# Redesigning a minibinder against a Flavobacteriaceae protein

The target is a type 1 periplasmic binding fold superfamily protein from Flavobacteriaceae.

Target sequence: MKTIKFYAMTVMAIAMLASCSDDDDTPEVVEEEEAITRIVLTFINQADANDTVVLTWDDTNGDEEVDDNEKTVVGEFTANGTYDAEIGLFNEDEDFLDEDILADQAGIDAHFFVYASTLDFTSMMRASDDYTRTDNNKLGVKTVWTAGAAGTGSISIELHHESPNVDDSTGFGTAAGDDTDIDISFNAEIQ

Starting minibinder sequence: MSLLEIVKAEMRPILREIGEILREIREAVRERYKGDDSEEVKKVIAFIYGLENIVPILIRAAR

Folding the sequences together gives this model.
């Protein structure tokens, strides 16, 4: 316990020293607005909380391009399992989703998640307690996925910004336009 | 204030502290295995990110 708190203090001190060594008197340009540097989609089996799948992208080189080395998948879906899923978006250590999208209705109304998969998901729905846009479409932060037959395939995630037309008539959703804040695909498996 | 509201209000700062500890563990793993691009290290980091993602989910549920 004390060792972990010691590491935290040490890391903060090192970061402060690095900032000071930059020798710029005005560090006002420290935070980049609307930058997403990490995406985490977490699936938890409703029947077994030890059965999880985690899709992770982490921008390790700052170029906004999605490289295979920057994507990691942990776990596999269990055939016929039903999973609660919730997406997280981060700007370094800041919760971008909570602060920049969910903070008010204007942020919710400006965004829409679109999912797709080549795997045999027999049901995919936006959760009943998901965030709802003023146009009555659900945002897609909270979803429920039911795995079917075993296989390998992809799961893709898009985050659309100010799409002129969104549609949640399927849980996967659709959106007009190509103004995406996120467009990423992961290799995954049902077993 | 109801008991439930009191417990929720007490839980949120504890959950934030847990999130900070998870971040510290991830940073320690990155430093310990700096330059190691193996799938095993990547999976450990991704597992910790999965845990870090659960924290804000719980905080929002406690609002």
């Amino acid at each position: 316990m004390k060792t972990i708190k010691f590491y935290a203090m040490t890391v903060m001190a090192i970061a402060m020293l690095a900032s000071c060594s930059d020798d710029d008197d005005t560090p006002e340009v420290v935070e980049e607005e609307e930058a997403i540097t990490r995406i985490v989609l977490t699936f938890i089996n409703q029947a077994d909380a030890n059965d999880t799948v985690v899709l992770t992208w982490d921008d390790t080189n700052g170029d906004e391009e999605v490289d295979d080395n920057e994507k990691t998948v942990v776990g596999e879906f269990t055939a016929n399992g039903t999973y609660d899923a919730e997406i997280g978006l981060f700007n370094e250590d800041e919760d971008f989703l909570d602060e920049d999208i969910l903070a008010d209705q204007a942020g919710i109304d400006a965004h829409f998640f679109v999912y797709a998969s080549t795997l045999d998901f027999t049901s995919m729905m936006r959760a009943s307690d998901d965030y709802t846009r003023t146009d009555n479409n659900k945002l897609g932060v909270k979803t429920v996925w039911t795995a079917g037959a075993a296989g390998t395939g992809s799961i893709s995630i898009e985050l659309h910004h100010e799409s002129p037309n969104v549609d949640d008539s399927t849980g996967f959703g659709t959106a007009a336009g190509d103004d995406t804040d996120i467009d990423i695909s992961f290799n995954a498996e049902i077993q | 204030m109801s008991l439930l509201e009191i417990v929720k209000a007490e839980m949120r700062p504890i959950l934030r502290e847990i999130g900070e500890i998870l971040r510290e563990i991830r940073e320690a793993v990155r430093e310990r295995y700096k330059g190691d691009d193996s799938e095993e290290v990547k999976k450990v980091i991704a597992f910790i990110y999965g845990l870090e993602n659960i924290v804000p989910i719980l905080i929002r549920a406690a609002r």

All structures here are computer models, and every effect on binding is predicted from them rather than measured.

1. The first design changes binder leucine 4 to glutamate, and predicted binding is improved. The position lies early in helix 1, where neither side chain keeps in contact with the target. Glutamate may suit the spot because a negative charge is often favorable near the start of a helix, but the interface itself offers no explanation. This design becomes the parent sequence, the best so far and the basis for the next substitution.

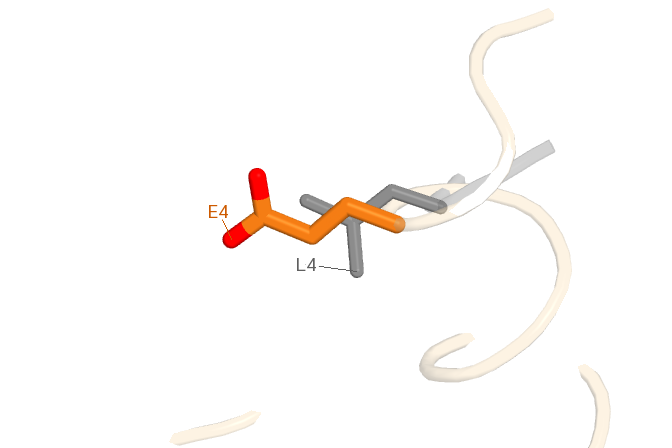
Binder leucine 4 to glutamate, with the old side chain in gray and the new one in orange; target residues are blue in the close-ups, though none is near enough to appear here. In every panel, a dashed line is a polar contact in that particular model; only those that persist from model to model count as bonds in the text.

2. Changing proline 13 to glycine, further along helix 1 of the binder, gives stronger predicted binding. Neither residue has a lasting contact with the target. Proline lacks the backbone amide hydrogen that a helix uses for hydrogen bonding, so removing it may relieve strain, even though glycine is itself a poor helix former. Gly13 joins Glu4 in the parent sequence.

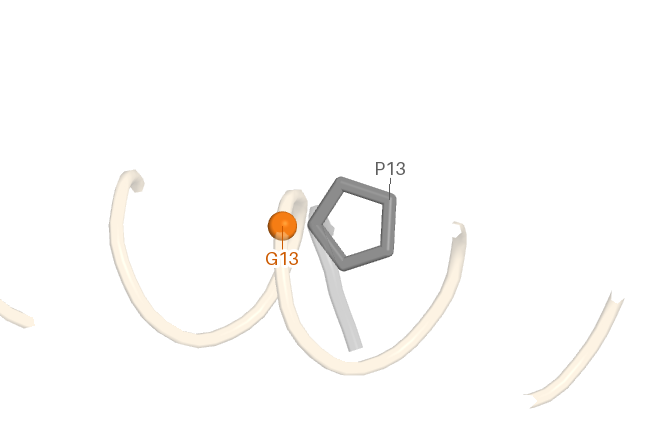
Binder proline 13 to glycine, with no target residue close enough to draw.

3. With arginine 63 to leucine, at the binder's C-terminal tip, predicted binding is much weaker. Arg63 forms a salt bridge with target Asp98, whereas leucine finds no steady partner. A hydrocarbon side chain has little to offer a carboxylate, and losing arginine's particular interaction there is the likely cost. The parent sequence keeps Arg63.

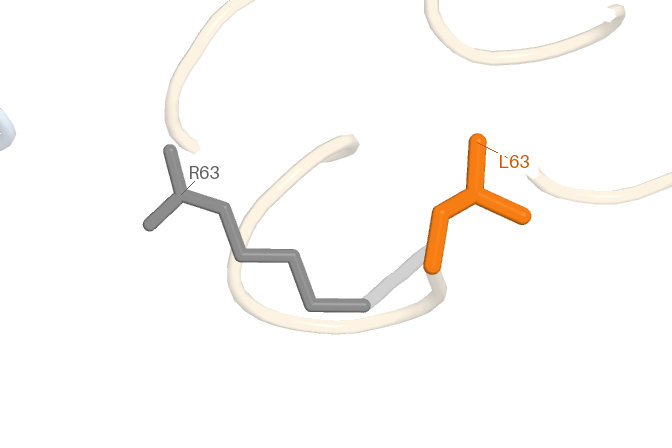
Binder arginine 63 to leucine, with the old binder overlaid on the new pose and no target residue in range.

4. Valine 55 to alanine, in the binder's second helix, underperforms the parent sequence in silico. Neither side chain consistently touches the target, but nearby binder Asn53 loses its packing against target Phe90. Valine may help support this stretch of helix, which would make the effect an indirect one. Val55 stays.

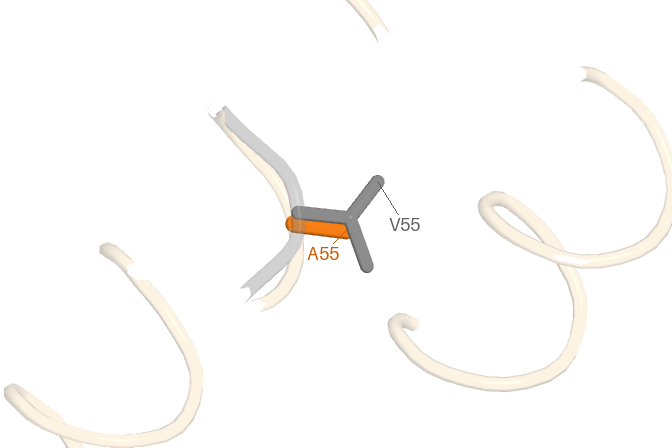
Binder valine 55 to alanine, with no target residue near enough to show.

5. This design pairs two substitutions in binder helix 2, lysine 43 to glycine and asparagine 53 to aspartate, and predicted binding is sharply reduced. In the parent sequence, Lys43 rests against target Val74. Asn53 hydrogen bonds to target Thr42 and to the backbone of target Val40 and Glu86, while packing against Val40 and Phe90. The variant cannot be placed on the target with confidence, so its contacts are unknown. Aspartate lacks asparagine's side-chain hydrogen bond donor, and glycine gives up packing while loosening the helix. Either could be responsible, and neither is kept.

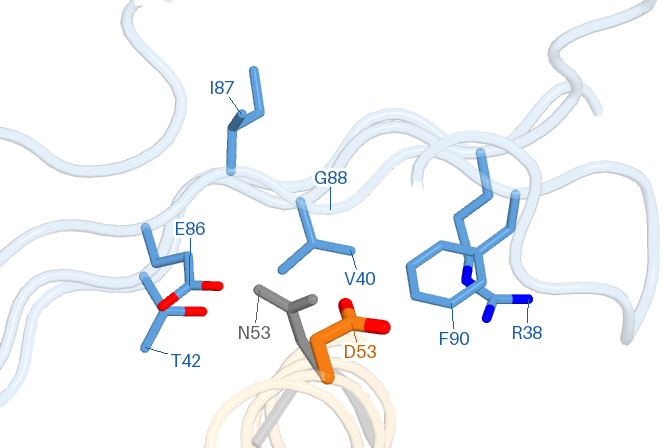
Binder asparagine 53 to aspartate, among target residues including Val40, Thr42, Glu86 and Phe90.

6. Arginine 23 to aspartate in binder helix 1, together with alanine 46 to glutamine in helix 2, makes predicted binding far weaker. Beforehand, Arg23 only grazes target Asp93, and Ala46 sits against target Thr56 and Thr72. Afterward, no reliable binding arrangement emerges. Aspartate might be repelled by Asp93, and glutamine might be too large for alanine's space, but this design cannot separate the two effects. Both substitutions are dropped.

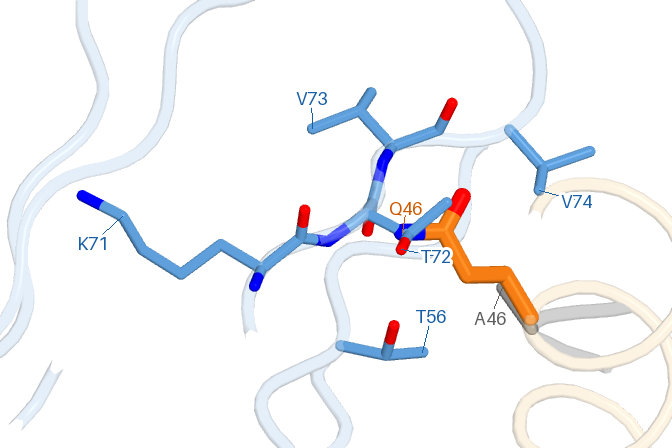
Binder alanine 46 to glutamine, overlaid on the earlier design's pose beside target Thr56 and Lys71 through Val74.

7. Predicted binding is reduced when binder arginine 30 changes to isoleucine. From helix 1, Arg30 makes a salt bridge with target Asp58, while the shorter, uncharged isoleucine holds no stable contact. Binder Ala46 also loses its packing against target Thr56, which suggests that the salt bridge helps seat the neighboring helix. The parent sequence stands.

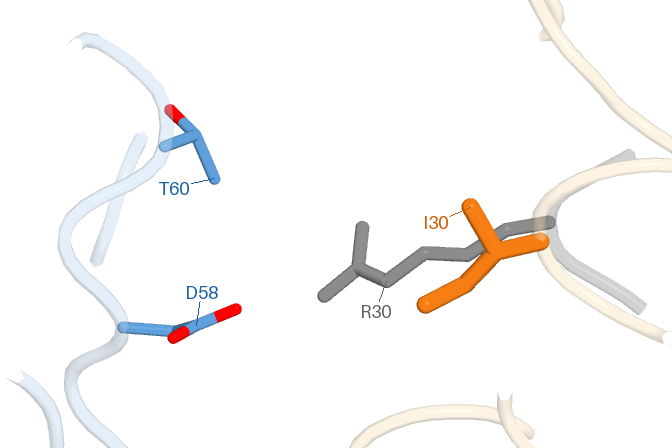
Binder arginine 30 to isoleucine, near target Asp58 and Thr60.

8. Binder arginine 23 to histidine, made on its own, underperforms by a wide margin in silico. The arginine has only a glancing contact with target Asp93, yet the histidine variant has no dependable placement on the target. So light a contact does not explain so large an effect. One possibility is that arginine's positive charge matters at a distance on this acidic surface, a role that neither mostly neutral histidine nor the earlier aspartate could fill. Arg23 is retained.

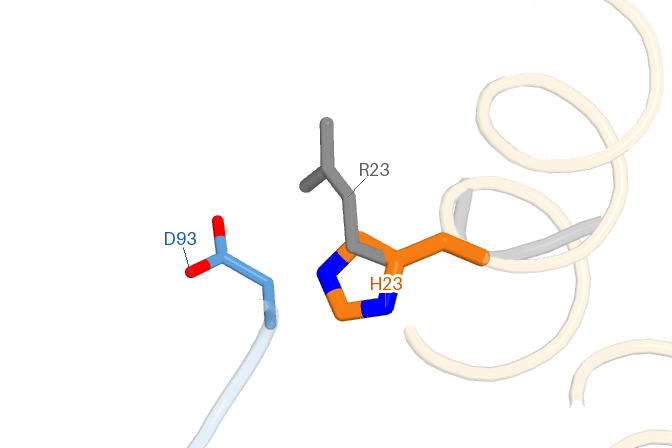
Binder arginine 23 to histidine, overlaid on the earlier design's pose next to target Asp93.

9. The next design changes binder arginine 63 to lysine, and predicted binding is greatly reduced. Lysine still forms the salt bridge with target Asp98, so the contacts alone do not account for the loss. Taken with the leucine result, this suggests that a positive charge is not enough. Arginine's longer reach and flat guanidinium group, which can engage both oxygens of a carboxylate, may be what counts. The substitution is discarded.

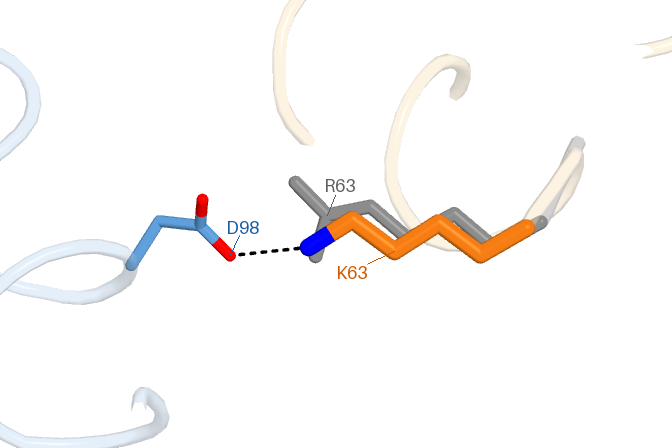
Binder arginine 63 to lysine, shown with target Asp98.

10. Switching binder arginine 30 to asparagine leaves predicted binding much weaker. The salt bridge to target Asp58 disappears with no steady contact in its place, and the binder shifts on the target. In helix 2, Ala46 comes away from target Thr56 and Asn53 from target Phe90. Since both a polar and a nonpolar replacement fall short, arginine's length and charge probably help hold the binder in position. Arg30 remains in the parent sequence.

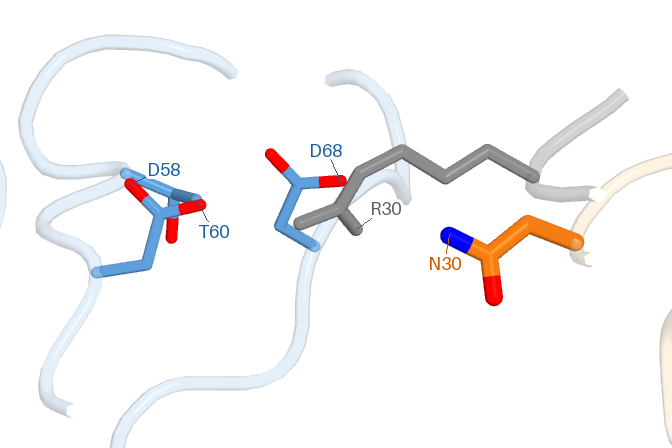
Binder arginine 30 to asparagine, with target Asp58, Thr60 and Asp68.

11. Arginine 63 to phenylalanine, at the end of the binder, strongly underperforms in silico. An aromatic ring cannot reproduce the salt bridge with target Asp98, and the modelled complex is too uncertain to assign new contacts. With leucine, lysine and phenylalanine all faring poorly, the preference appears to be for arginine itself, which stays.

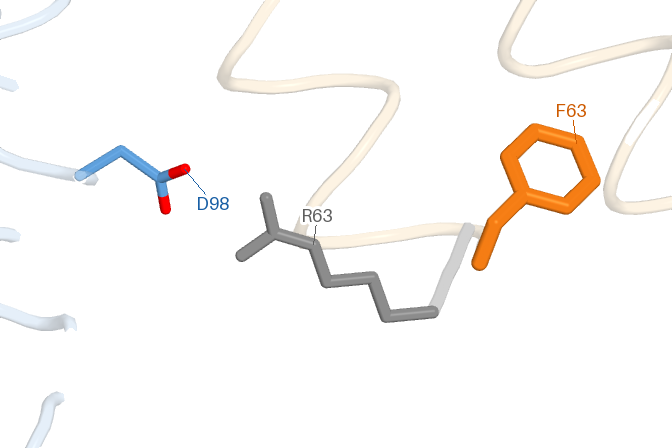
Binder arginine 63 to phenylalanine, beside target Asp98.

12. Changing lysine 42 to asparagine in binder helix 2 reduces predicted binding substantially. Lysine just brushes target Asn69 and Thr72, and asparagine keeps only the faint contact with Thr72. A turn along the helix, binder Ala46 loses its packing against target Thr56. These small differences hardly explain the size of the drop, though asparagine's low helix propensity or the lost positive charge could contribute. Lys42 is kept.

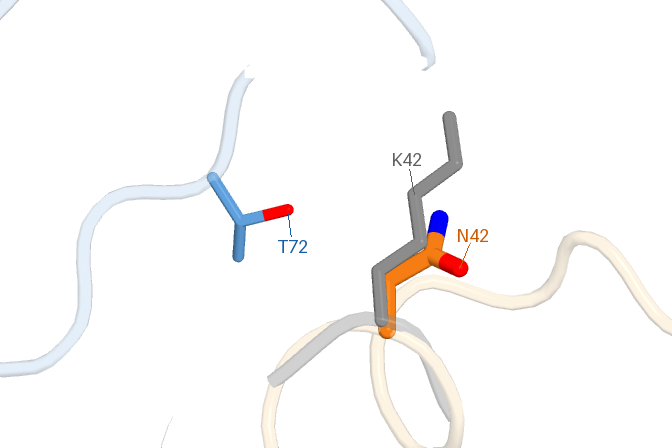
Binder lysine 42 to asparagine near target Thr72, with the old binder overlaid on the new pose.

13. This design combines phenylalanine 47 to tyrosine and proline 56 to alanine, both in binder helix 2, and predicted binding is much stronger. Phe47 lightly touches target Val74, and Tyr47 skims both Val74 and Thr52. Pro56 packs against target Phe90, whereas Ala56 makes only marginal contact with Phe90 and Asp95. The clearer gain lies elsewhere, as binder Ile54 now packs against target Thr42 and Ile44. Replacing a proline within the helix may let it settle better onto the target's strands, and tyrosine's hydroxyl may suit the edge of the interface. Neither substitution is tested alone, so neither can claim the credit. Both enter the parent sequence.

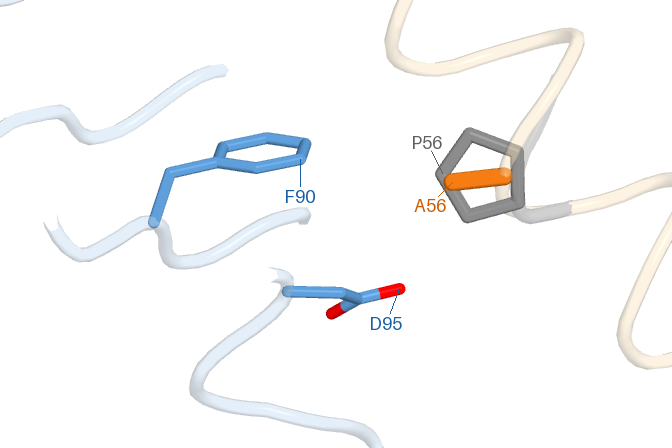
Binder proline 56 to alanine, with target Phe90 and Asp95.

14. On this updated parent sequence, binder alanine 46 to valine gives weaker predicted binding. Alanine lies against target Thr56 and Thr72. Valine keeps those partners and also reaches target Val54 and Val74, but the binder moves from its earlier position. The extra packing brings no net benefit, perhaps because the branched side chain pushes the helix out of a snug fit. Ala46 stays.

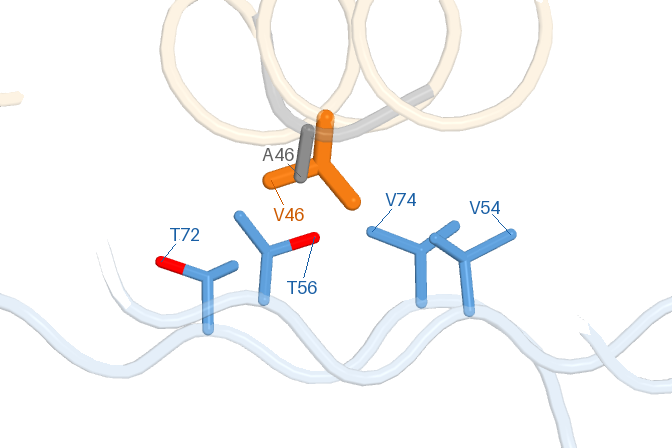
Binder alanine 46 to valine, among target Val54, Thr56, Thr72 and Val74.

15. With binder alanine 46 to glutamate, predicted binding is far weaker. Glutamate preserves the packing against target Thr56 and Thr72 and adds a hydrogen bond to Thr56, but the binder shifts again. Binder Tyr47 now rests on target Val74, while binder Lys43 loses that same partner and Ile54 loses target Ile44. As with valine, and consistent with the earlier design containing glutamine, a larger side chain here seems to disturb the fit of the whole helix. The substitution is not carried forward.

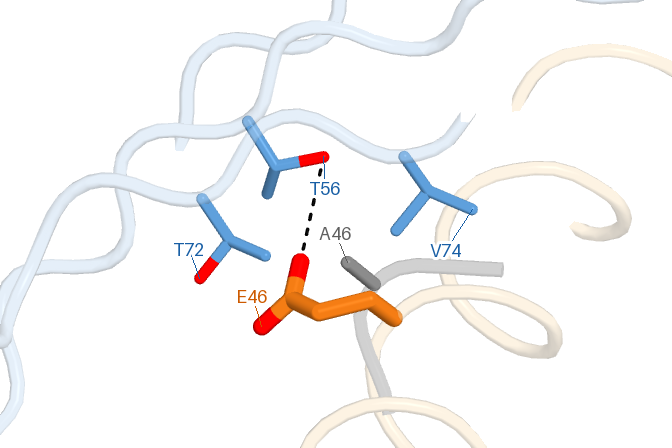
Binder alanine 46 to glutamate, with target Thr56, Thr72 and Val74.

The best design overall is design 13, which carries leucine 4 to glutamate, proline 13 to glycine, phenylalanine 47 to tyrosine and proline 56 to alanine. It far outperforms the starting minibinder in silico, and its interface is predicted with confidence.

Final sequence: MSLEEIVKAEMRGILREIGEILREIREAVRERYKGDDSEEVKKVIAYIYGLENIVAILIRAAR

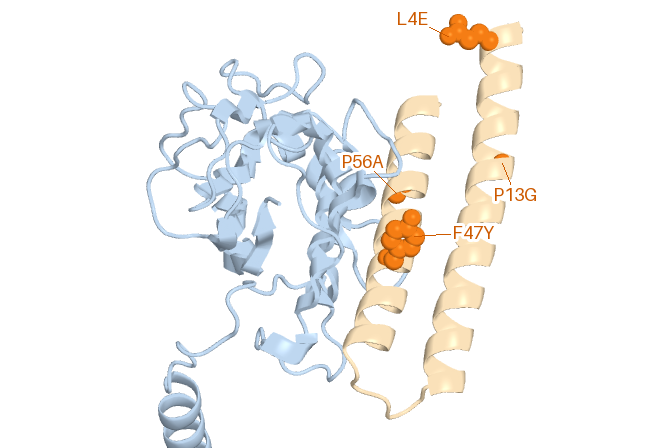
The whole final complex, with the target in pale blue, the binder in pale orange and the side chains that differ from the start as orange spheres.

The predictions favor a binder that lays one helix across the target's strands and meets the surrounding acidic residues with arginines. Binder Arg30 pairs with target Asp58, Arg63 pairs with target Asp98, and Arg23 lies against target Asp93. Every replacement tried at these positions weakens predicted binding, even lysine at 63. Binder Arg26 also bridges to target Asp93, and Arg60 to target Glu86 and Asp95, although neither position is varied.

Along binder helix 2, the models favor a small alanine at 46, facing target Thr56 and Thr72, and lysine over asparagine at 42. Binder Asn53 supplies hydrogen bonds to target Thr42 and the Glu86 backbone, and Lys43 covers target Val74, though these two are only tested together. Binder Tyr49 hydrogen bonds to target Asp58, while nonpolar Ile54 and Ile57 add packing, the former on target Thr42 and Ile44 and the latter on target Glu86.

The predictions argue against replacing the interface arginines, enlarging Ala46 or trimming Val55 to alanine, and an added local contact does not guarantee a better design. All the predicted gains come from designs that leave the salt bridges and hydrogen-bonding residues in place and alter positions outside that network, and two of the three remove a proline from a helix.